# An antibody Fv against a SocA-like Panacea domain

The binder covers a largely helical surface of the antitoxin SocA-like Panacea domain-containing protein from Bacillota, where aromatic side chains lie beside charged and polar ones. Every structure and binding effect described here comes from a structure prediction model, so each is presumably a reasonable guess, but none is a measurement.

Target sequence: MKAIEVAKWFINELHPEPLKLQKLLYLAQGFSFAFYDRELFEDNIEAWVHGPVVPIVYHEYSSFKYNPISMNYELNDFSKDDQDVLNYVKDNYAKYDSKFLEEMTHNQEPWLMSRDGLDPDEKSDKTISKSAIASYFTSFINQPEEEAWD

Starting Fv: VH: EVQLQQSGPGLVKPSQTLSLTCAISGDSISLSTDGWNWIRQSPSRGLEWLGRTYFYYSWYNDYAVSVKSRITINPDTSKNQFSLQLNSVTPEDTAVYYCARLLPVFIFNLIISVLDVWGQGTMVTVSS VL: QAVVTQPASVSGSPGQSITISCTGTSSRIVTRGSVSWYQQHPGKAPKLIIYELSKRRSGISYRFSGSKSGNTASLTISGLQAEDEANYYCSSFISPISFGGGTKVTVL

Predicted complex (target, then binder):
């Protein structure tokens, strides 16, 4: 589907700030690959300085700046499998702010490999490949090794 | 070792407010990102999640849709406790009520959550 | 509707092995994920016994094991003992606050 429709679901449920919305979209795409071996949305994700971003969604909501996106939408029907992914992301990640989620993504292979050869603060619009996202998140369910969040 | 100890009355009249408290030992309600949940159990509904509170720079609450209009969960950081208030109860709210910790666990810089510690349970009967 | 389903009851004689199934209500929810298992004796709180499909919590007997095949996870209790008589609940890790309907285990 389109990333904007997934964004509307998160906006209805959470009223996230624009940058947090981007991290939730990235996580939803990754867990769709991990759980169901398919993309959730067709739109590209880019390796920006502050983590993964879906540019078409970012530009739609950037005028809210650091404020909650206070919109409410009538949604299209989501499949049960897609709703499972969206609820999983909400239940496990929505309590964290955009700075925490940004730091988490900065330690993940999809963002790191797409930034290869760039300075930490160097701007980039390189696409994070869907295969890199799929491989990283799928290894989550195949390698149940505990890592402490310290 | 984390332990959860519940307290509160076991009999509530219809239309009144059900009020329970869960005391935490071995963990801090305000210094961790753990979720502090209330779950109830009845023969007709099984295990039913009601809601949670947690701290991440500020306090947040999540409530099940089925009770959202009637429920309040409050932290008490000075006593390291959290409470449940369920307003306007009916006999359908008769259940055993549990508090439980939802623990976030990091795996490959991704997070899962498990309900790893439960309180002892409080039987609450809603009856005249 | 529950994310996973369980049989209402399972019984066995002492020393036998029994298996409790936990089947996802949507395709692949158990196939590509895992479950946690809770044991609840009468009058007691649920106790997490297995997480991430097959990892036993500290202090849980090796008689308890978890596995999956397709969209069905299984809890196996070998060497069935009287104290294993309890209710058992599964929960998909995709929705950890949603429980199966529970399975009553009876030791004959």
């Amino acid at each position: 589907m389109k990333a904007i429709e997934v964004a509307k679901w998160f906006i209805n449920e959470l009223h996230p700030e624009p940058l947090k919305l981007q991290k939730l979209l990235y996580l939803a795409q990754g867990f769709s690959f991990a759980f169901y071996d398919r993309e959730l949305f067709e739109d590209n994700i880019e390796a920006w300085v502050h983590g993964p971003v879906v540019p078409i969604v970012y530009h739609e909501y950037s005028s809210f700046k650091y404020n909650p996106i206070s919109m409410n939408y009538e949604l299209n029907d989501f499949s049960k499998d897609d709703q499972d992914v969206l609820n999983y992301v909400k239940d496990n990640y929505a309590k964290y702010d955009s700075k925490f989620l940004e730091e988490m993504t900065h330690n993940q292979e999809p963002w790191l490999m797409s930034r290869d050869g760039l300075d930490p603060d160097e701007k980039s619009d390189k696409t994070i490949s869907k295969s890199a996202i799929a491989s990283y998140f799928t290894s989550f369910i195949n390698q149940p090794e505990e890592e402490a969040w310290d | 070792e984390v332990q959860l100890q519940q307290s509160g009355p076991g009999l509530v009249k219809p239309s009144q407010t059900l009020s329970l408290t869960c005391a935490i030992s071995g963990d801090s309600i305000s210094l961790s990102t753990d979720g502090w949940n209330w779950i109830r159990q009845s023969p007709s509904r099984g295990l039913e999640w009601l809601g949670r509170t947690y701290f991440y720079y500020s306090w947040y609450n999540d409530y099940a849709v089925s009770v959202k209009s009637r429920i309040t969960i409050n932290p008490d950081t000075s006593k390291n406790q959290f409470s449940l208030q369920l307003n306007s109860v009916t006999p359908e709210d008769t259940a055993v009520y549990y508090c439980a910790r939802l623990l976030p666990v990091f795996i490959f810089n991704l997070i899962i959550s498990v309900l790893d510690v439960w309180g002892q349970g409080t039987m609450v009967t809603v009856s005249s | 509707q529950a994310v996973v389903t369980q049989p209402a009851s399972v019984s066995g004689s002492p020393g036998q092995s029994i298996t409790i199934s936990c089947t996802g209500t949507s395709s692949r929810i158990v196939t590509r994920g895992s479950v946690s298992w809770y044991q609840q004796h009468p009058g007691k709180a649920p106790k997490l016994i297995i997480y991430e499909l097959s990892k036993r919590r500290s202090g849980i007997s090796y008689r308890f094991s978890g596995s999956k095949s397709g969209n069905t996870a299984s809890l196996t209790i070998s060497g069935l003992q009287a104290e294993d008589e309890a209710n058992y609940y599964c929960s998909s890790f995709i929705s950890p606050i949603s429980f199966g309907g529970g399975t009553k285990v009876t030791v004959l």

Binder residues carry H: for the heavy chain or L: for the light chain, and target residues have no prefix. Numbering runs sequentially along each chain. Each trial modifies the running best, initially the starting Fv.

## CDR-H3 and CDR-L3

Trial 1 makes H:N109K in CDR-H3, where the asparagine hydrogen-bonds to the backbone of N107 and, through its own backbone, to Q108. The substitution is expected to hurt binding and is dropped. The Fv has no reliable placement on the target, perhaps because lysine cannot reproduce the short amide's hydrogen bonding.

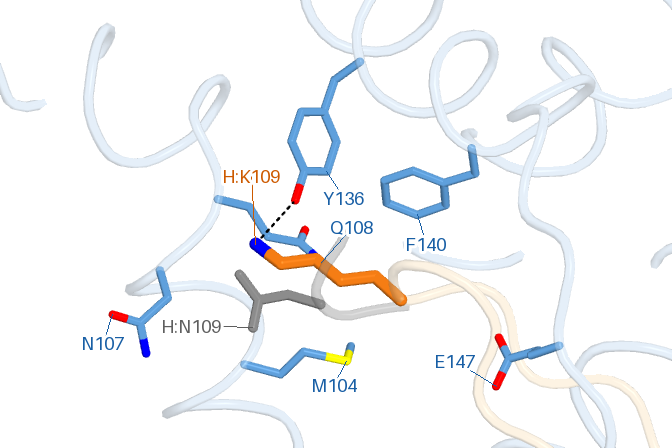
H:N109K near N107 and Q108, with the old side chain gray, the new one orange and target residues blue. Dashes in these pictures mark polar contacts in a single prediction; the description keeps to bonds found in a majority of the models.

Trial 2 tries L:I94F in CDR-L3, replacing an isoleucine that rests against F35 and Y88. This is also expected to hurt, so the starting Fv stays. The binding geometry becomes uncertain; the larger ring may be awkward to accommodate here.

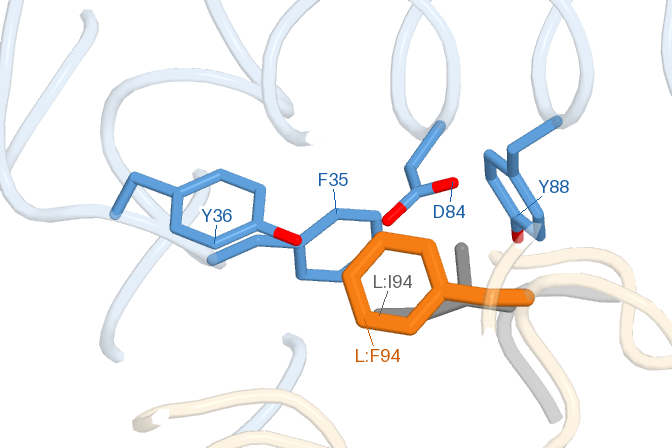
L:I94F beside F35, Y36, D84 and Y88.

Trial 3 moves next door with L:F93T, removing a ring that contacts F35, Y88, F140 and I141. It is expected to help and becomes the running best. Threonine only grazes Y88, so its contacts do not explain the gain. Possibly the smaller residue lets the surrounding loops settle better.

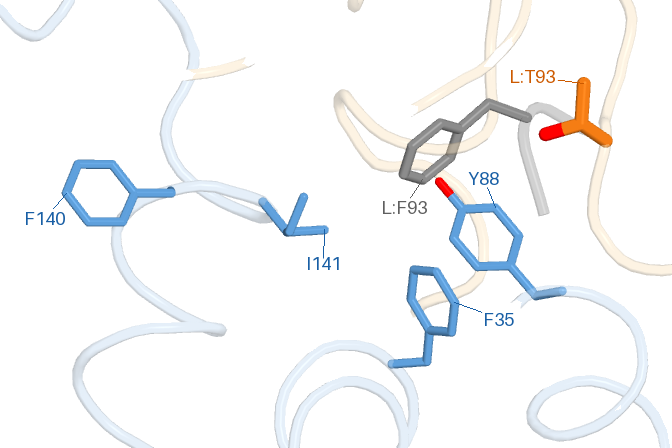
L:F93T among F35, Y88, F140 and I141.

## Across both chains

Trial 4 combines H:T33M + H:Y56M + H:I112L + L:S54Y. H:T33 lies against K95 and Y96, its backbone hydrogen-bonded to K95, while H:Y56 hydrogen-bonds to K20 and contacts A94 and K95. H:I112 brushes Y88 and N92, and L:S54 just reaches E145. The set is expected to hurt greatly and is discarded. No dependable complex emerges, and no single substitution can be blamed.

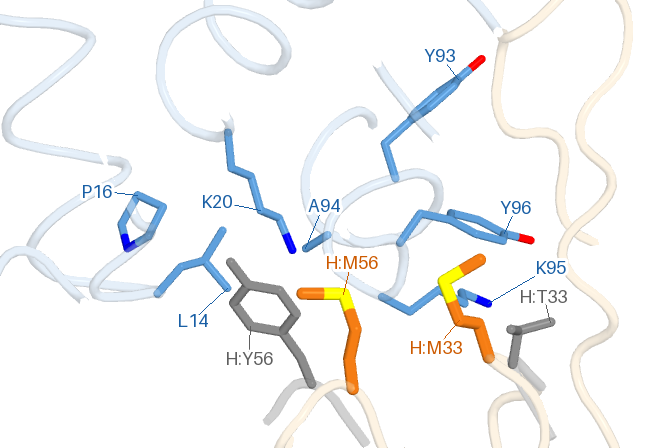
H:Y56M + H:T33M, overlaid on the earlier pose near K20, K95 and Y96.

Trial 5 makes H:F106L + H:N109S + L:R28F + L:T31Y. Beforehand, H:F106 rests on F100, H:N109 bonds to N107 and Q108, L:R28 forms a salt bridge with D37, and L:T31 grazes N142. The combination is expected to hurt and is not kept. The Fv sits differently: L:F28 meets F35, Y36 and D84, both new heavy-chain residues merely brush F140, and L:Y31 has no lasting partner. The new aromatic packing may not repay the interactions given up.

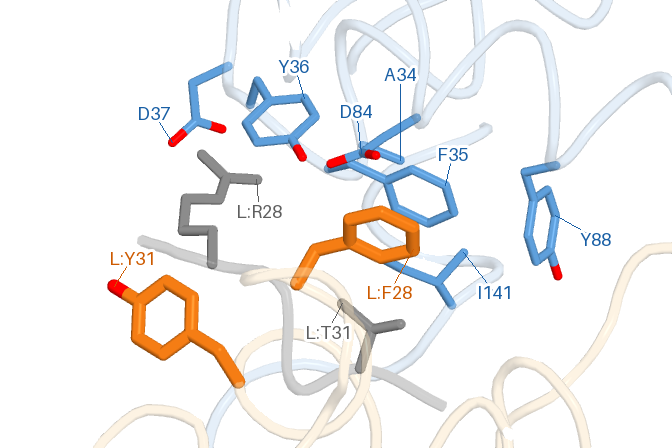
L:R28F + L:T31Y with F35, Y36, D37, D84 and I141.

Trial 6 returns to L:I94F, now beside L:T93, with the isoleucine touching F35 and D84. Here it is expected to hurt severely, and isoleucine stays. The Fv cannot be placed with confidence, which suggests that shrinking the neighbor is not enough to accommodate the ring.

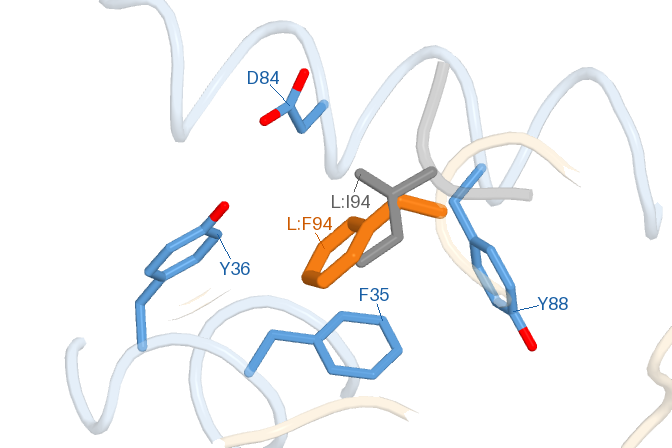
L:I94F with F35, Y36, D84 and Y88.

## CDR-L1 and the heavy-chain loops

Trial 7 tests L:I29L at a CDR-L1 residue that only skims Y36. The swap is expected to hurt badly and is set aside. No clear binding arrangement results, and so faint a contact cannot explain that. The branching of isoleucine may help shape the loop.

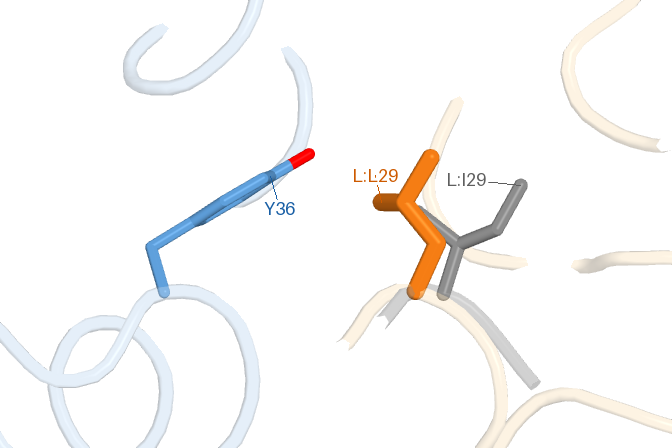
L:I29L near Y36.

Trial 8 brings together H:F106L + H:F108I + H:L110I + L:G33L. H:F106 contacts F100, H:F108 contacts F140, H:L110 lies against Y136, F137 and I141, and L:G33 just reaches I141. Together they are expected to hurt, leaving the running best unchanged.

H:L106 has no stable contact, H:I108 grazes Y136 and F140, and H:I110 meets F31, F137 and F140. L:L33 nestles against F31, F35 and F140, with a backbone hydrogen bond to Y88. Losing aromatic packing from CDR-H3 may outweigh these gains, though this trial alone cannot separate the effects.

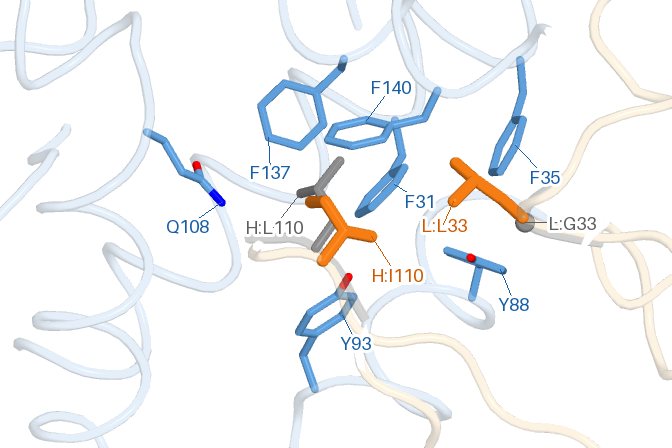
H:L110I + L:G33L among F31, F35, Y88, F137 and F140.

Trial 9 isolates L:T31Y, replacing the threonine that lightly touches N142. It is expected to hurt a great deal, so threonine remains. There is no trustworthy geometry to inspect, but a bulky ring may disturb CDR-L1 while offering little in return, consistent with its lack of a partner in trial 5.

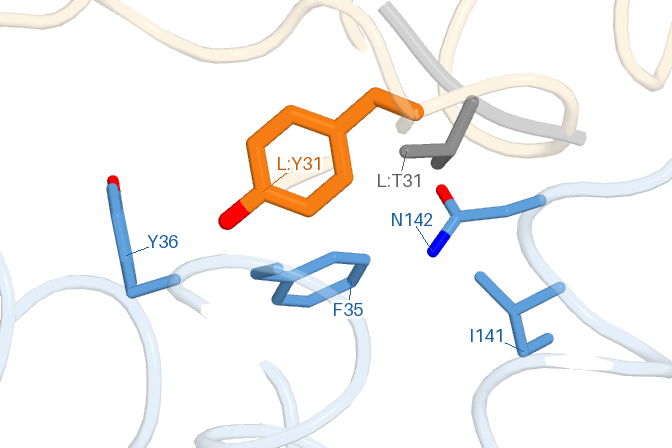
L:T31Y, overlaid on the earlier pose near F35, Y36, I141 and N142.

Trial 10 makes H:T33A in CDR-H1, where threonine contacts K95 and Y96 and bonds to K95 through its backbone. This too is expected to hurt greatly and is dropped. The complex is left poorly defined. Alanine can still make backbone bonds, so threonine's side chain probably matters, as would also fit the methionine variant in trial 4.

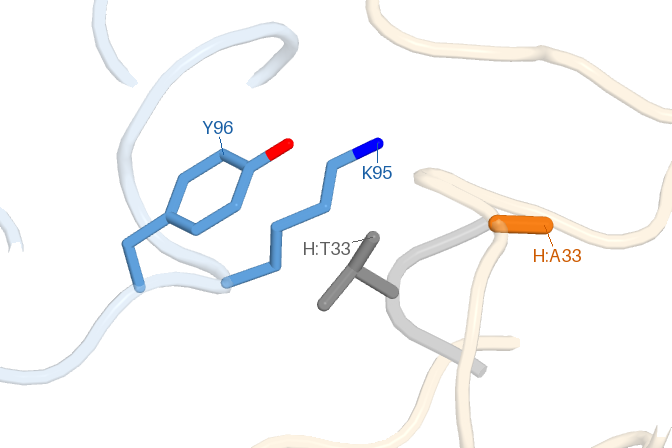
H:T33A, overlaid on the earlier pose beside K95 and Y96.

Trial 11 takes L:G33L alone, at the glycine that grazes I141. Expected to help, it joins the running best. Leucine fits against F31, F35 and F140, and its backbone hydrogen-bonds to Y88. Elsewhere, H:I111 gains contact with F100, L:R28 with F35 and L:K68 with N142, while H:L110 leaves Y136.

The likely benefit is that leucine covers an aromatic patch that glycine cannot fill. The result also implies that the heavy-chain substitutions in trial 8, as a group, mask a useful change.

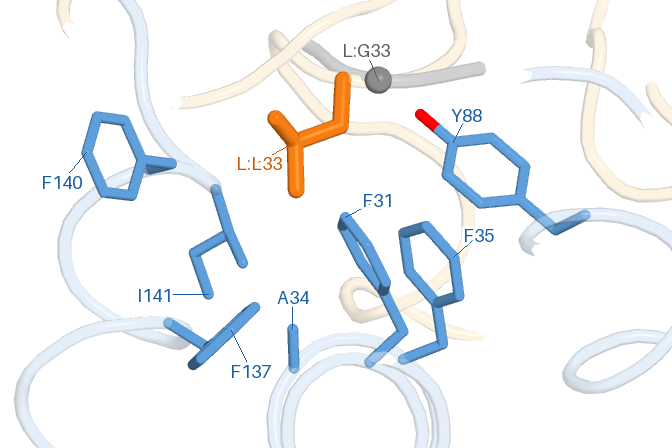
L:G33L with F31, F35, Y88 and F140.

## The surface from K95 to F100

Trial 12 introduces H:Y56S in CDR-H2. The tyrosine hydrogen-bonds to K20 and lies against K20, K95, Y96 and D97. Serine is expected to help and is carried forward. It touches K95 and bonds to its backbone, while H:Y57 gains packing and a hydrogen bond with D97, and L:R32 reaches N142. A small hydroxyl side chain may let the loop fit this polar stretch more closely.

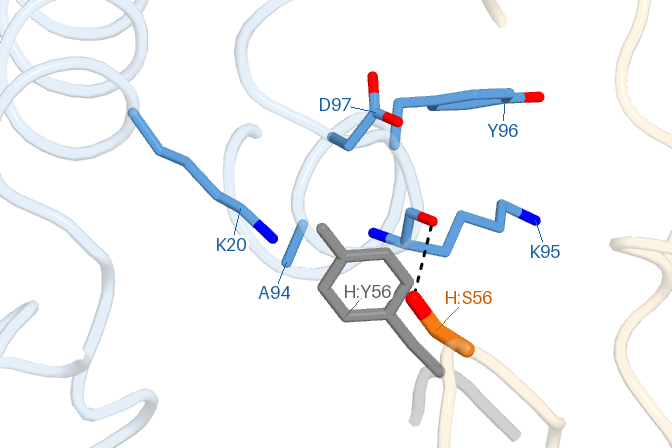
H:Y56S near K20, K95, Y96 and D97.

Trial 13 makes H:F106Y, adding a hydroxyl to the ring that rests on F100. The addition is expected to hurt severely, and phenylalanine is retained. No convincing placement is found. The hydroxyl may crowd the site or be buried without a partner, whereas leucine in trials 5 and 8 fails to hold the F100 contact.

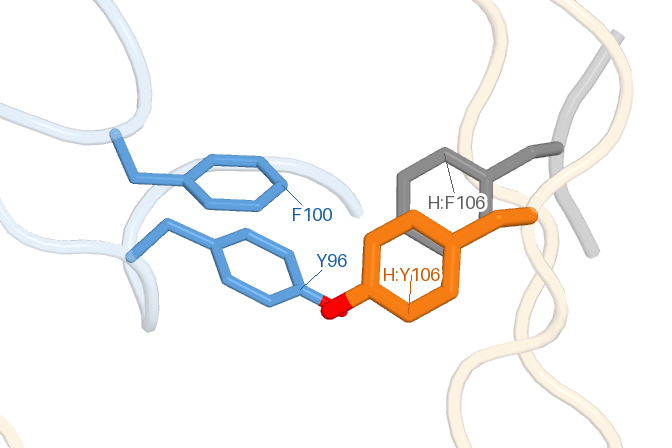
H:F106Y beside Y96 and F100.

## The aromatic center and its rim

Trial 14 combines H:N109G + H:I111P + L:T93S + L:I94F. H:N109 bonds to N107 and Q108, while H:I111 contacts Y93, Y96 and F100 and makes a backbone hydrogen bond to Y93. L:T93 brushes Y88, and L:I94 touches F35 and D84. The set is expected to hurt greatly and is discarded. The Fv's position becomes uncertain. Placing glycine and proline so close together could reshape CDR-H3, but the cause is not isolated.

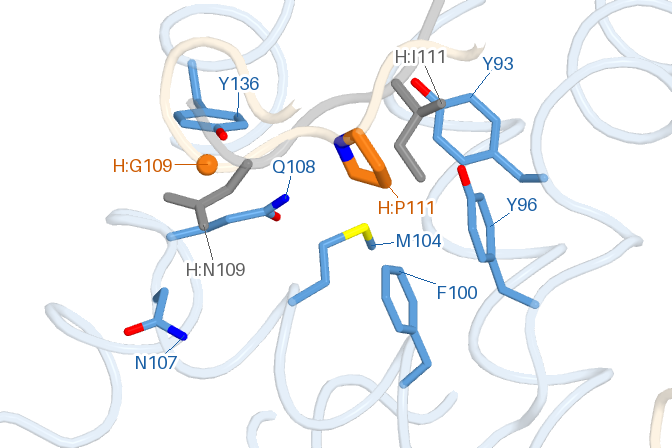
H:I111P + H:N109G with Y93, Y96, F100, N107 and Q108.

Trial 15 applies only L:I94F to the running best, whose isoleucine still contacts F35 and D84. It is expected to hurt and is not adopted. The ring keeps both partners and adds Y88, and H:S56 gains a bond to the backbone of A94. However, L:R32 trades N142 and P144 for Q143, and L:L53 loses N142. Extra local packing may therefore come at a cost elsewhere.

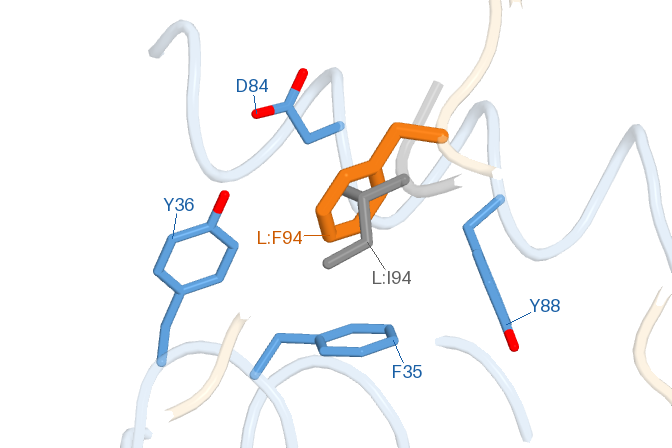
L:I94F near F35, D84 and Y88.

Trial 16 makes H:S58R + H:L103G + H:I111P + L:I94F. Neither H:S58 nor H:L103 has a persistent target contact; H:I111 lies against Y93, Y96 and F100, and L:I94 against F35 and D84. This combination is expected to help, and all four substitutions enter the running best.

The Fv shifts. H:R58 forms a salt bridge with E17, hydrogen-bonds to the backbones of L14 and H15, and rests on P68. H:G103 grazes K95, and L:F94 adds Y88. H:P111 keeps the isoleucine's contacts, including the backbone bond to Y93, and adds M104. Elsewhere, H:S32 bonds to D97, H:T33 reaches F100 and H:Y54 meets A94. H:S56 loses its bond to K95, H:Y57 its bond to D97, and H:F108 its packing with F140.

The arginine's new polar network is a plausible contributor, but no substitution can take the credit alone. In particular, L:I94F is expected to hurt whenever it is tried singly, so it may simply be tolerated here.

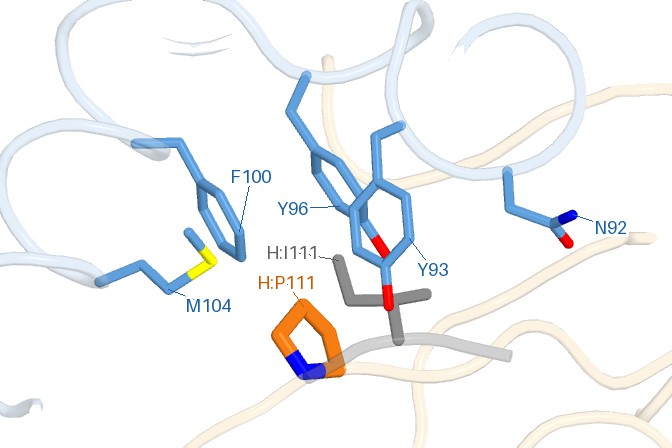
H:I111P among Y93, Y96, F100 and M104.

Trial 17 tests L:R32L in CDR-L1, where arginine hydrogen-bonds to the backbone of S139 and lies against F140. Leucine is expected to hurt badly, so arginine stays. The new side chain finds no lasting contact, and the Fv shifts. H:F108 gains contacts with Y136 and Q143, and L:R28 with K80, but H:D62 loses its salt bridge to K90 and H:S113 its bond to N92. Arginine probably suits this spot because it offers both a long stem for packing and a tip for hydrogen bonding.

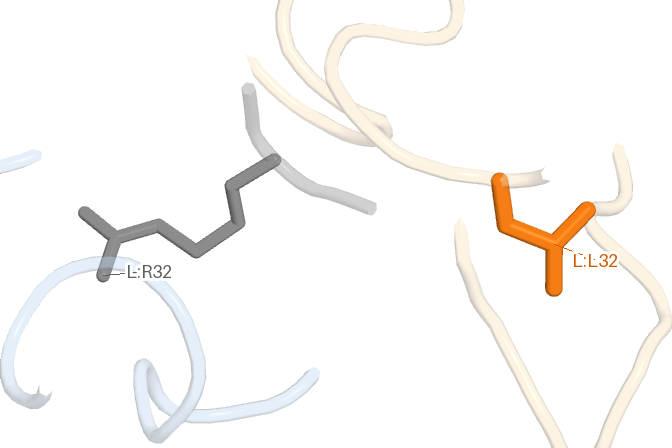
L:R32L, with the previous binder overlaid on the new pose.

## The whole interface

The overall best is the design from trial 16, carrying H:Y56S + H:S58R + H:L103G + H:I111P + L:G33L + L:F93T + L:I94F. Together these are expected to help greatly relative to the start, and the interface is predicted with confidence.

Final Fv: VH: EVQLQQSGPGLVKPSQTLSLTCAISGDSISLSTDGWNWIRQSPSRGLEWLGRTYFSYRWYNDYAVSVKSRITINPDTSKNQFSLQLNSVTPEDTAVYYCARLGPVFIFNLPISVLDVWGQGTMVTVSS VL: QAVVTQPASVSGSPGQSITISCTGTSSRIVTRLSVSWYQQHPGKAPKLIIYELSKRRSGISYRFSGSKSGNTASLTISGLQAEDEANYYCSSTFSPISFGGGTKVTVL

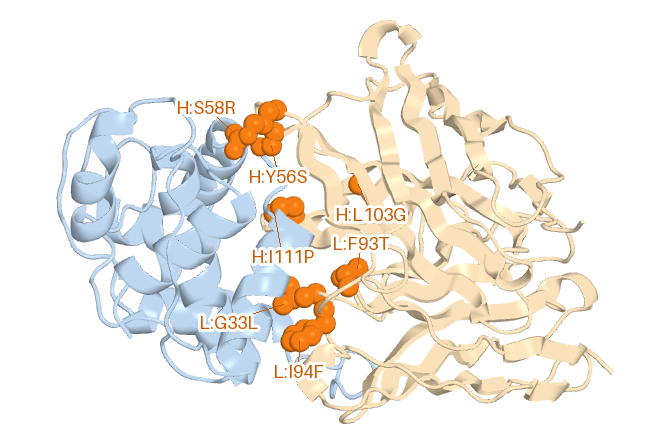
The final complex, with the target pale blue, the binder pale orange and side chains that differ from the start as orange spheres.

The predictions favor well-fitted hydrophobic cover for the target's aromatic residues. Leucine at L:33 covers F31, F35 and F140, with H:L110 sharing that patch. Phenylalanine at H:106 meets F100, and H:111 lies against Y93 and Y96 as isoleucine or, in the final combination, proline.

Around that center, they favor small polar side chains: threonine at H:33 and L:93, serine at H:56, and asparagine at H:109 to reach the backbone of N107. At the rim, they favor arginine at L:32 for S139 and F140. Arginine at H:58 also looks well matched to E17 and the nearby backbone, although it is never tested alone.

The predictions argue against tyrosine at H:106 or L:31, lysine at H:109, alanine at H:33, leucine at L:29 or L:32, and phenylalanine at L:94 as a lone change. On this surface they favor side chains that fit over those that merely touch more, and they call for care even with CDR-L1 residues that scarcely meet the target.